The surface that the binder covered lay along the target's C-terminal helix and spread onto a neighbouring loop and strand, mixing charged side chains with a few nonpolar ones. The target was bis(5'-nucleosyl)-tetraphosphatase (asymmetrical) from Chloroflexota, possibly a single domain of it, and the binder was a helical miniprotein of 73 residues. All structures and all gains or losses in binding described here came from computation, and none was checked by experiment.

Target sequence: MSSQPIERSFGVIPVYRKDGQTYFLLIRHNSGHWAFPKGHAQPGESEMETARRELREETGIRDVTLYPEPVFEENYTKTAWDNPRQTVAKTVRYFLGIVHNPRVRLQAAEVQDYKWATYDEARAIITYDASRRLLEEAAQVLELQQ

Starting binder sequence: QSPESESEEIFRIARQFVRPLRRAKRQGGSSEELEAALREAVRLLRERVPGNPLAERIIRLLERMYRAWLESR

Predicted complex (target, then binder):
């Protein structure tokens, strides 16, 4: 049976370039894990509107160019927050975002820290393999477009 | 084949088109040769990584890159 509930989040892989170096923005959640900014859509929001809003809310970044393609996607199964016997399929879709002003202001209660990381630093800091794979894919896409 | 291995293969194949495209951006090139390189990259992606959603997204990226080059020359 494939009628399991689906939860979707949308986010940005934020990229800043300076002096020939490429930096990726990671945020640290209260749990201690490091990942890219993401969140759930509000009623009436498109995927890209959600991603842009979540980036702004979690990091203060507004001056970003988002690219609708290619999308970077991770999928996993988790338990429902209100029923530990119910499984939920979780999909997160990220858009590449070229950030023009890298200033960060953390205002969300659930975000404790941030880092503009080089590729190697980001690979080391990211907590989960699925997110690290997305970093690798994003870096390769950026390389193709150079 | 693992997801990491498929990803590596996808980008290896994509570069078979992107390298000649870069050369054409710098110094000009044949649209016929680039289109042939694009078709070959698409064929290899679908043959070697069939049904892979990332591969299909990369195909669309390569096609957009080719179209952008055609429009800019």
């Amino acid at each position: 049976m494939s009628s399991q509930p689906i939860e979707r989040s949308f986010g940005v892989i934020p990229v800043y370039r300076k002096d020939g170096q490429t930096y990726f923005l990671l945020i640290r959640h209260n749990s201690g894990h490091w990942a890219f900014p993401k969140g759930h859509a509000q009623p009436g929001e498109s995927e890209m509107e959600t991603a842009r809003r979540e980036l702004r809310e979690e990091t203060g970044i507004r001056d970003v160019t988002l690219y609708p393609e290619p999308v970077f996607e991770e999928n996993y199964t988790k338990t429902a927050w209100d029923n530990p016997r119910q499984t939920v399929a979780k999909t997160v879709r990220y858009f590449l975002g070229i950030v023009h002003n890298p200033r960060v202001r953390l205002q969300a209660a659930e975000v404790q820290d941030y880092k503009w990381a080089t590729y190697d630093e980001a690979r080391a800091i990211i907590t989960y393999d699925a997110s690290r794979r997305l970093l690798e894919e994003a870096a390769q896409v950026l390389e193709l477009q150079q | 084949q693992s997801p990491e291995s498929e990803s590596e293969e996808i980008f290896r194949i994509a570069r078979q088109f992107v390298r000649p495209l870069r050369r054409a951006k710098r110094q000009g090139g044949s649209s016929e040769e680039l289109e042939a390189a694009l078709r070959e990259a698409v064929r290899l992606l679908r043959e070697r990584v069939p049904g892979n959603p990332l591969a299909e997204r990369i195909i669309r990226l390569l096609e957009r890159m080719y179209r952008a080059w055609l429009e800019s020359r």

The starting binder met the target with its first and third helices. On the first, Phe11 lay against the target's Glu137, Gln140, Val141 and Leu144, while the binder's Ala14 and Val18 also rested on Leu144. Around them, the binder's Glu4, Arg15 and Arg22 made polar contacts with the target's Arg133, Gln140 and the backbone of Glu143, respectively. On the third helix, Leu54 touched the target's Glu137 and Leu61 its Gln145. The binder's Arg57 formed a salt bridge with the target's Glu73, as Arg60 and Arg64 did with its Glu69.

Each candidate was made by replacing binder residues in the running best, at first the starting design, and was then compared with it.

The first candidate changed Val18 to Gly and Arg22 to Lys, and was predicted to weaken binding greatly. Val18 had covered the target's Leu144, and glycine, with no side chain, kept no lasting contact. Lys22 only grazed the target's Gln146, whereas the arginine had hydrogen-bonded to the backbone of Glu143. Further away, the binder's Glu4 and Leu61 lost their contacts too. Lost nonpolar cover and glycine's tendency to loosen a helix were plausible causes, although the two replacements were not tested apart.

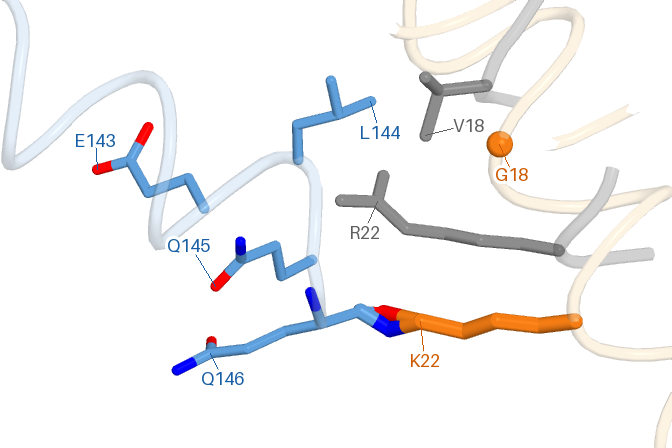
Arg22 to Lys and Val18 to Gly beside the target's Glu143, Leu144, Gln145 and Gln146, with old side chains in gray, new ones in orange and target residues in blue. These views use one predicted model apiece and draw its polar contacts as dashes; the discussion ignores those that don't recur across predictions.

With Glu4 to Ser and Ser7 to Pro, the design was expected to be a weaker binder. The salt bridge from Glu4 to the target's Arg133 disappeared, as did the faint contact of Ser7 with its Glu137, and neither new residue engaged the target consistently. Proline lacks a backbone amide hydrogen, so it may also have disturbed the start of the first helix.

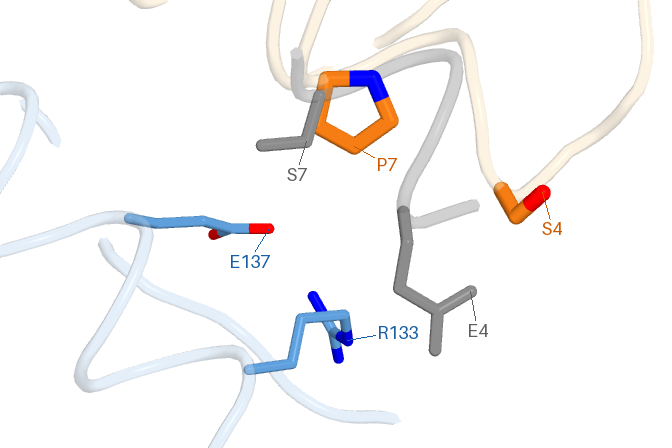
Glu4 to Ser and Ser7 to Pro, shown with the target's Arg133 and Glu137.

Replacing Ser7 with His and Leu54 with Arg was predicted to weaken binding. His7 lay against the target's Glu136, Glu137 and Gln140, and Arg54 added a salt bridge to the contact that leucine had made with Glu137. However, the binder's Phe11 lost touch with Glu137, and its Arg15 exchanged a hydrogen bond to the target's Gln140 for a salt bridge to Glu143. The larger side chains may have gained their contacts at the expense of their neighbours' fit.

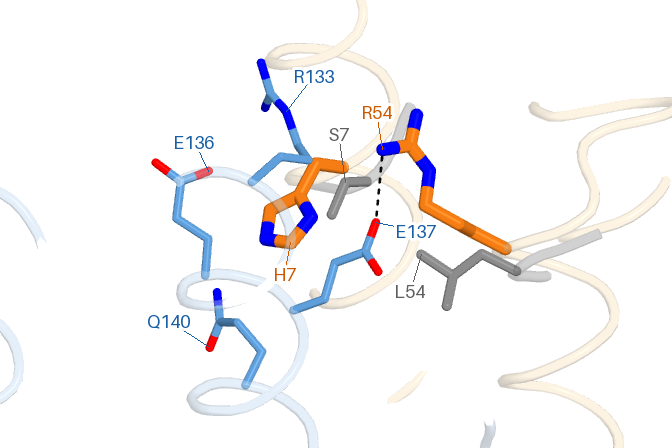
Ser7 to His and Leu54 to Arg near the target's Arg133, Glu136, Glu137 and Gln140.

A candidate carrying Ala14 to Val and Met65 to Asn was expected to be a far weaker binder. It could not be placed reliably on the target, so its contacts were unknown. Ala14 had sat against the target's Leu144, and Met65 had brushed Leu144 and Gln145. A branched valine might have crowded the space that alanine occupied, and asparagine would have brought a polar group toward the leucine, but neither effect was isolated.

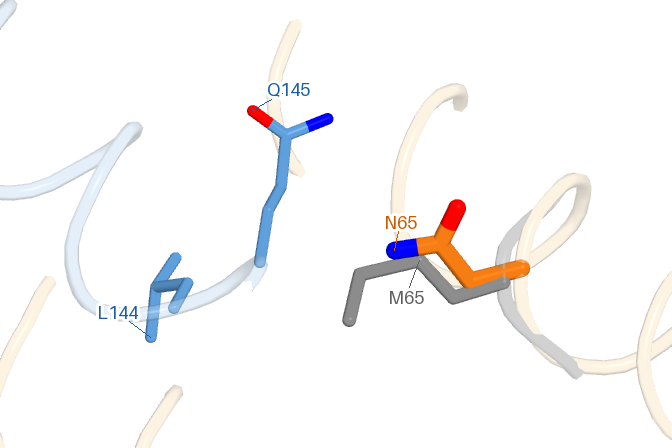
Met65 to Asn beside the target's Leu144 and Gln145, with the variant laid onto the earlier design's pose.

Glu4 to Lys, together with Arg60 to Trp, was predicted to weaken binding. Lys4 gave up the salt bridge with the target's Arg133 and brought a positive charge near its Arg123, without finding an acidic partner. Trp60 rested on the target's Glu69 but could not pair with its charge as arginine had, and the binder's Arg64 lost its salt bridge to that glutamate as well. The binder's Arg22 gained a salt bridge to the target's Glu143, and Arg57 a hydrogen bond to the backbone of its Val71, which apparently did not compensate.

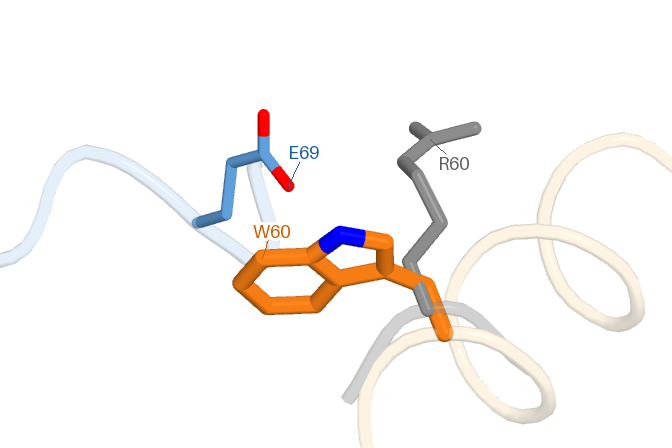
Arg60 to Trp next to the target's Glu69.

The pairing of Ser7 to Asp with Leu54 to Tyr was predicted to weaken binding severely, and no dependable model of the complex emerged. Both original residues had faced the target's Glu137, the serine only lightly. Aspartate would have placed a negative charge beside that glutamate, and tyrosine would have needed room for a ring and a partner for its hydroxyl. Either could have been responsible.

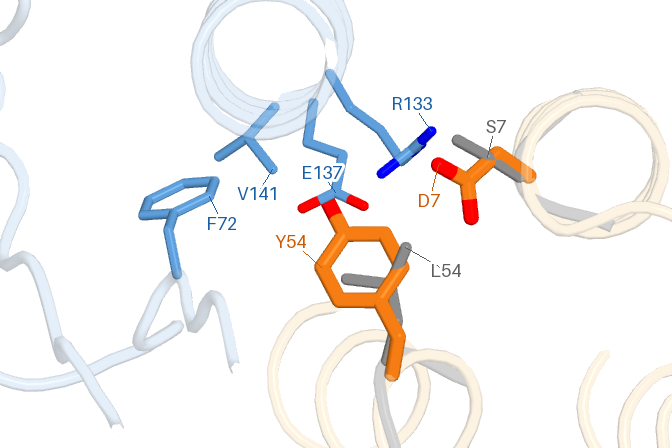
Ser7 to Asp and Leu54 to Tyr, drawn with the target's Phe72, Arg133, Glu137 and Val141.

Changing Phe11 to Tyr and Arg64 to Ser gave a design expected to be a much weaker binder. Its position on the target was uncertain. Phe11 had nestled among the target's Glu137, Gln140, Val141 and Leu144, where an added hydroxyl might have been cramped or cut off from water. Serine, meanwhile, could not reproduce the salt bridge from Arg64 to the target's Glu69.

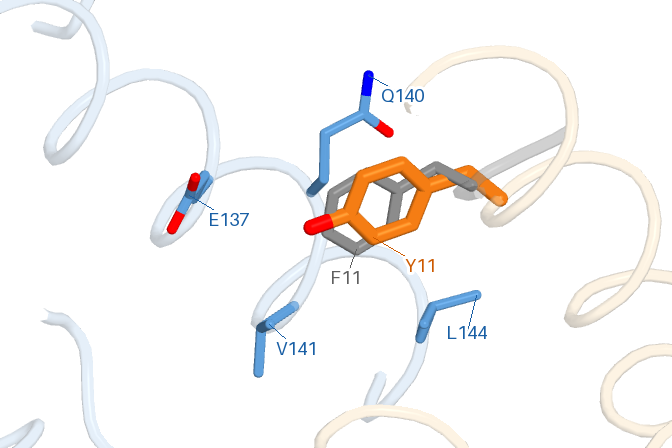
Phe11 to Tyr among the target's Glu137, Gln140, Val141 and Leu144.

Phe11 to Ala combined with Arg22 to Tyr was predicted to weaken binding sharply. Again no bound arrangement could be trusted. Alanine removed the ring that had covered the target's Val141 and Leu144, and tyrosine took the place of the flexible side chain that had reached the backbone of its Glu143. This candidate alone could not show which mattered more.

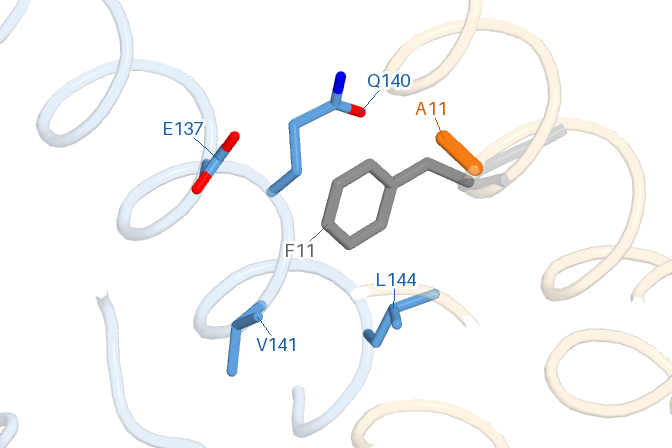
Phe11 to Ala with the target's Glu137, Gln140, Val141 and Leu144, the variant being laid onto the earlier design's pose.

The candidate with Glu6 to Lys and Met65 to Arg was expected to be a weaker binder. Binder position 6 stayed clear of the target with either side chain. Arg65 did more than the methionine had, hydrogen-bonding to the backbone of the target's Leu144 and lying against Gln145. The binder's Leu61 moved from the target's Gln145 to its Pro70, and Arg22 gained a salt bridge with the target's Glu143. These contacts did not readily explain the result.

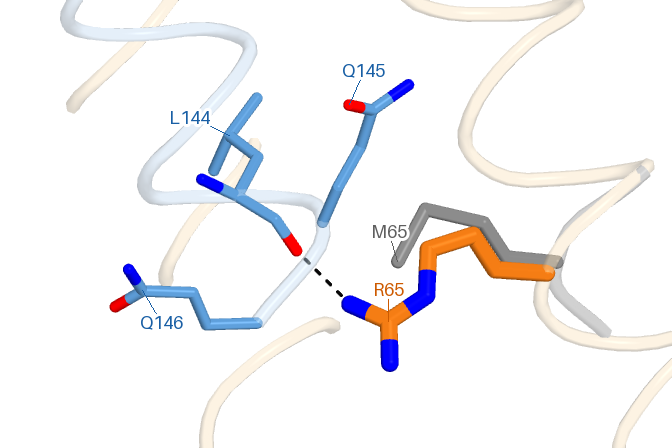
Met65 to Arg beside the target's Leu144, Gln145 and Gln146.

When Phe11 to Tyr was paired with Met65 to Arg, the replacements were predicted to weaken binding greatly. The complex could not be modelled with any assurance. Arg65 had been compatible with a defined interface in the previous candidate, whereas both candidates containing Tyr11 lacked one. That suggested the site around the target's Val141 and Leu144 was poorly suited to a hydroxyl on the ring.

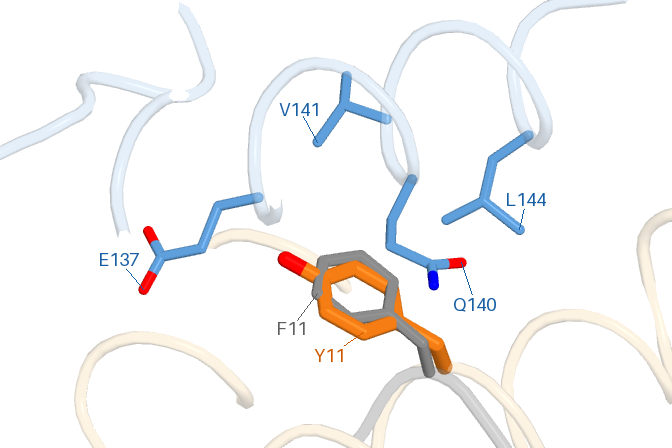
Phe11 to Tyr, shown against the target's Glu137, Gln140, Val141 and Leu144.

Phe11 to Asn with Arg57 to Tyr was expected to make a far weaker binder, and it yielded no credible placement on the target. Asparagine offered a small polar amide where a broad nonpolar ring had been. Tyrosine removed the salt bridge from Arg57 to the target's Glu73, along with a positive charge near its Arg93. The result fitted a need for phenylalanine at binder position 11, though Tyr57 may have contributed.

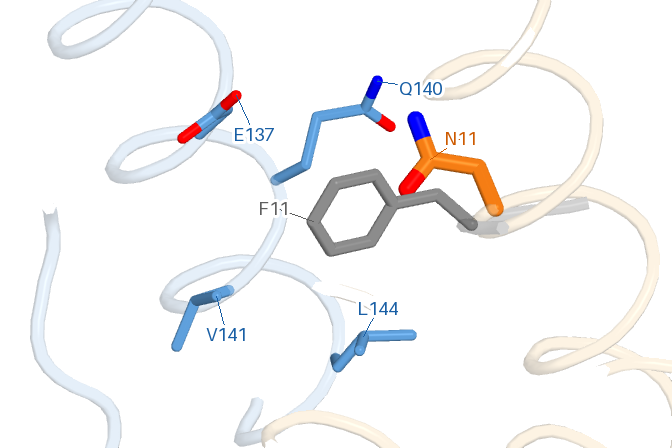
Phe11 to Asn near the target's Glu137, Gln140, Val141 and Leu144, with the variant laid onto the earlier design's pose.

Replacing Glu4 with Arg and Leu61 with Phe was predicted to strengthen binding. Arg4 traded the salt bridge with the target's Arg133 for salt bridges with Asp129 and Glu136, and lay along Arg133 and Glu136. It came near the target's positive Arg123, as Lys4 had, but unlike the lysine it found acidic partners. Where Leu61 had rested on the target's Gln145, Phe61 also reached Pro70, Val141 and Leu144, spanning the nonpolar surface between loop and helix. Either replacement could have helped, and both were carried forward in the new running best.

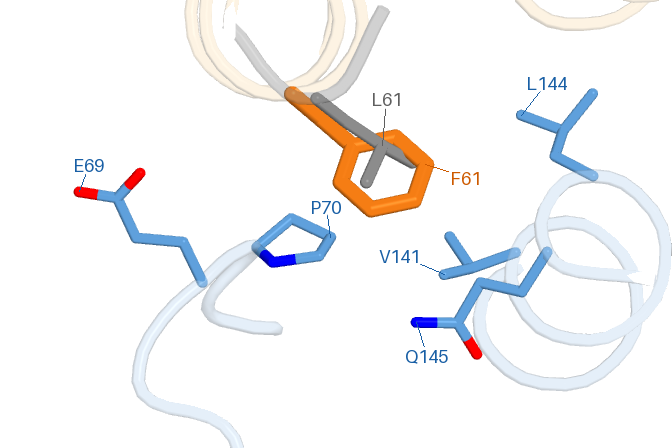
Leu61 to Phe amid the target's Glu69, Pro70, Val141, Leu144 and Gln145.

Changing Ile58 to Val while returning Phe61 to Leu was predicted to weaken binding. Ile58 had lightly touched the target's Pro70 and Val141, and the shorter valine fell away from them. Leu61 retained only the contact with the target's Gln145. Since Arg4 was still present, the result pointed to the value of nonpolar bulk on this part of the third helix, without separating the two positions.

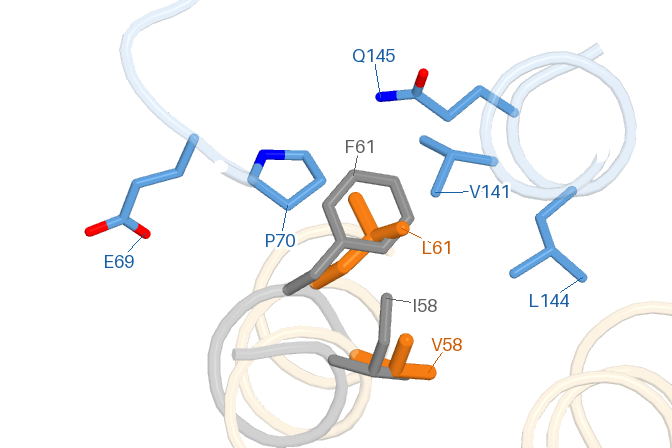
Phe61 to Leu and Ile58 to Val, with the target's Glu69, Pro70, Val141, Leu144 and Gln145.

Made on its own, Phe11 to Ala gave a design expected to be a much weaker binder. A methyl group could not stand in for the ring's contacts with the target's Glu137, Gln140, Val141 and Leu144, and the modelled complex became unreliable. This replacement isolated Phe11, and implied that it anchored the interface even with Arg4 and Phe61 in place.

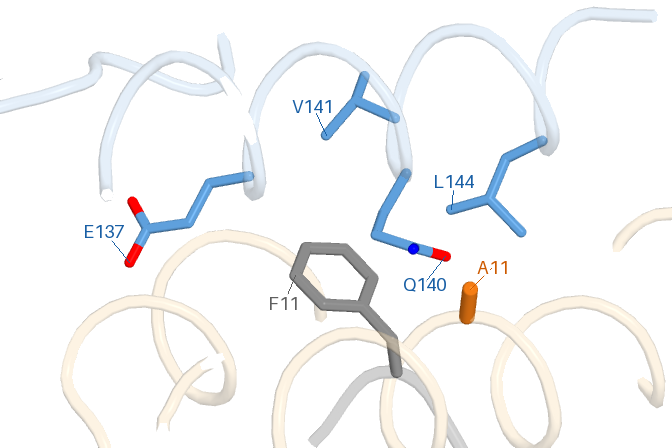
Phe11 to Ala facing the target's Glu137, Gln140, Val141 and Leu144.

The combination of Leu54 to Phe and Arg64 to Gln was expected to produce a stronger binder. Phe54 kept the leucine's contact with the target's Glu137 and extended to its Phe72, bringing aromatic rings together. The binder's Ser7 also settled against Glu137 and hydrogen-bonded to it. Gln64 lost the salt bridge to the target's Glu69 and only skimmed that residue, so the bridge appeared dispensable in this setting. The new ring offered a plausible, though untested, reason for the gain, and the running best took on both replacements.

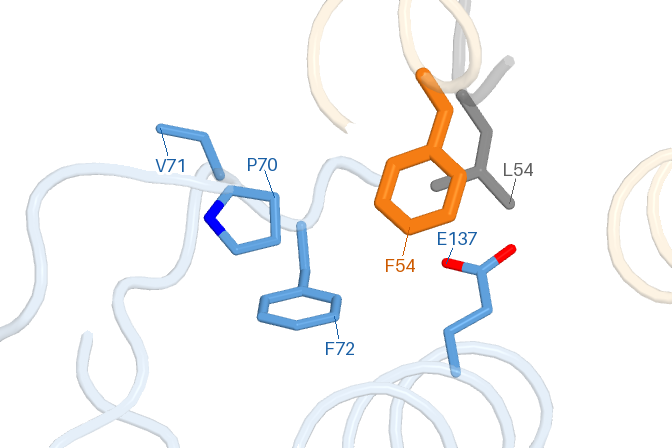
Leu54 to Phe beside the target's Pro70, Val71, Phe72 and Glu137.

The single replacement Arg57 to Ser was predicted to strengthen binding. Arginine had leaned on the target's Val71 and formed a salt bridge with Glu73, but it also sat near the like-charged Arg93. Serine lay against the target's Pro70 and hydrogen-bonded to Glu69 and the backbone of Val71. In addition, the binder's Phe54 now reached the target's Pro70, and Phe61 its Glu69. The small, neutral side chain probably relieved repulsion and let the helix fit the loop more closely. This candidate became the running best.

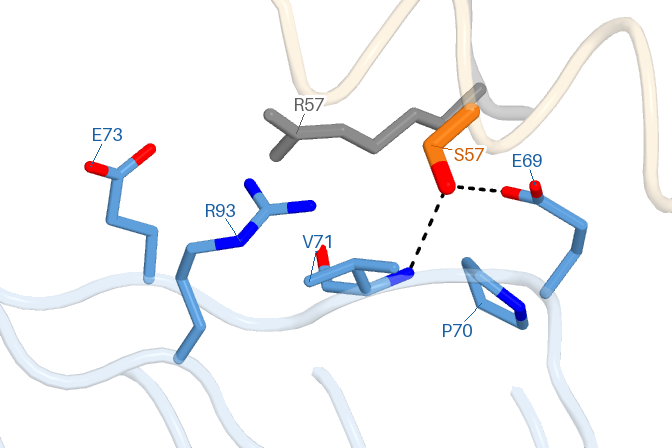
Arg57 to Ser with the target's Glu69, Pro70, Val71, Glu73 and Arg93.

A design with Arg22 to Tyr and Phe54 to His was expected to be a far weaker binder, and how it would sit on the target remained unresolved. Phe54 had rested on the target's Pro70, Phe72 and Glu137, a largely nonpolar setting that might not suit histidine's smaller, more polar ring. Tyr22 replaced the arginine that had bonded to the backbone of the target's Glu143. Neither replacement was tested alone, so the cause stayed open.

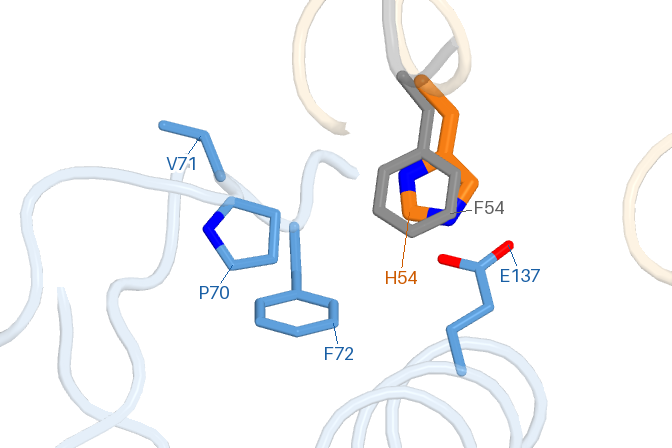
Phe54 to His near the target's Pro70, Val71, Phe72 and Glu137.

Phe11 to Met and Ser57 to Glu together were predicted to weaken binding greatly. Met11 touched the target's Gln140, Glu143 and Leu144, having slipped away from Glu137 and Val141. Glu57 kept the hydrogen bond to the backbone of the target's Val71 and lay against that residue, but lost Glu69 and Pro70. The binder's Arg4 let go of the target's Asp129 and Arg133, and Ser7 switched its hydrogen bond from the target's Glu137 to Gln140. The binder's Arg22 and Phe54 gained contacts with the target's Leu144 backbone and Val141, respectively. The whole interface seemed to have shifted, perhaps because methionine filled the ring's site poorly or because glutamate was unwelcome beside an acidic loop.

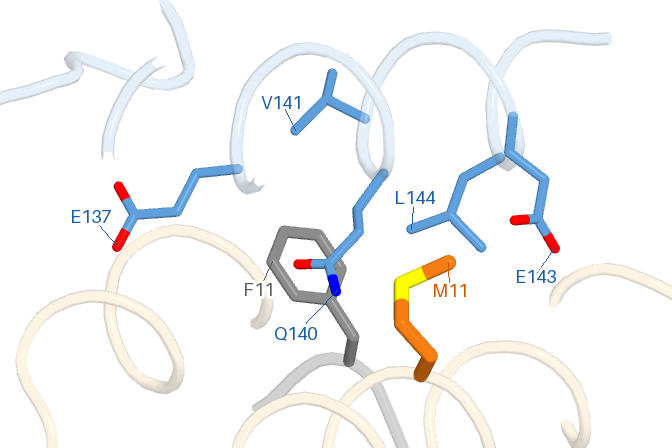
Phe11 to Met among the target's Glu137, Gln140, Val141, Glu143 and Leu144.

Arg22 to Gln was predicted to leave binding essentially unchanged. Glutamine hydrogen-bonded to the backbone of the target's Leu144, where arginine had used that of Glu143. A positive charge therefore seemed unnecessary here when another side chain could reach the end of the target's helix. The running best kept Arg22.

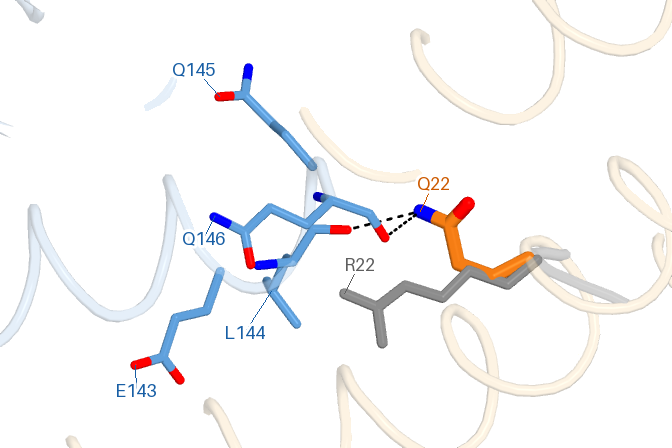
Arg22 to Gln beside the target's Glu143, Leu144, Gln145 and Gln146.

The best design overall carried Glu4 to Arg, Leu54 to Phe, Arg57 to Ser, Leu61 to Phe and Arg64 to Gln. It was expected to be a much stronger binder than the starting design, and its interface was modelled with confidence.

Final binder sequence: QSPRSESEEIFRIARQFVRPLRRAKRQGGSSEELEAALREAVRLLRERVPGNPFAESIIRFLEQMYRAWLESR

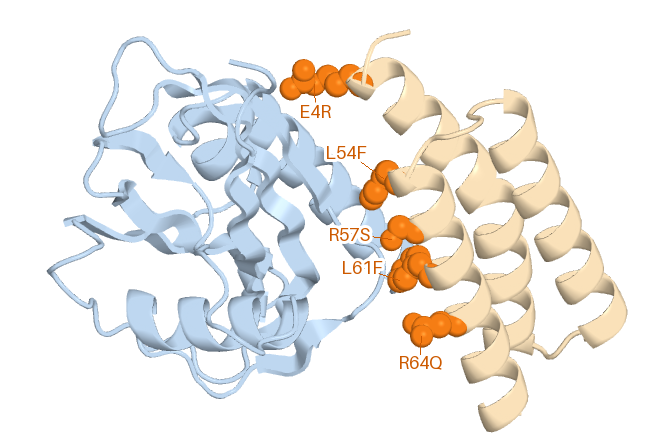
The whole final complex, with the target in pale blue, the binder in pale orange and the side chains that differ from the start as orange spheres.

The predictions favored a nonpolar centre built on three binder phenylalanines. Phe11, set against the target's Glu137, Gln140, Val141 and Leu144, had the clearest support, since every candidate that replaced it was expected to bind far more weakly. Phe54 reached the target's Pro70 and Phe72, and Phe61 spanned its Pro70, Val141 and Leu144, although each arrived with a second replacement. The binder's Val18 and Ile58 added nonpolar cover on the target's Leu144 and Pro70, respectively, and the favored designs all kept a small alanine at binder position 14.

Around that centre, the predictions favored a small, neutral hydrogen-bonding residue at binder position 57, facing the target's loop from Glu69 to Val71. The best design also had Arg4 paired with the target's Asp129 and Glu136, Ser7 with its Glu137, Arg15 with its Gln140 and Arg60 with its Glu69. Binder position 22 accepted arginine or glutamine, and position 64 did not need a charge. On this mostly paired evidence, the things to avoid were smaller or more polar side chains in place of the phenylalanines, glycine or proline in the contacting stretch of the first helix, and charges placed beside like charges on the target without an opposite partner.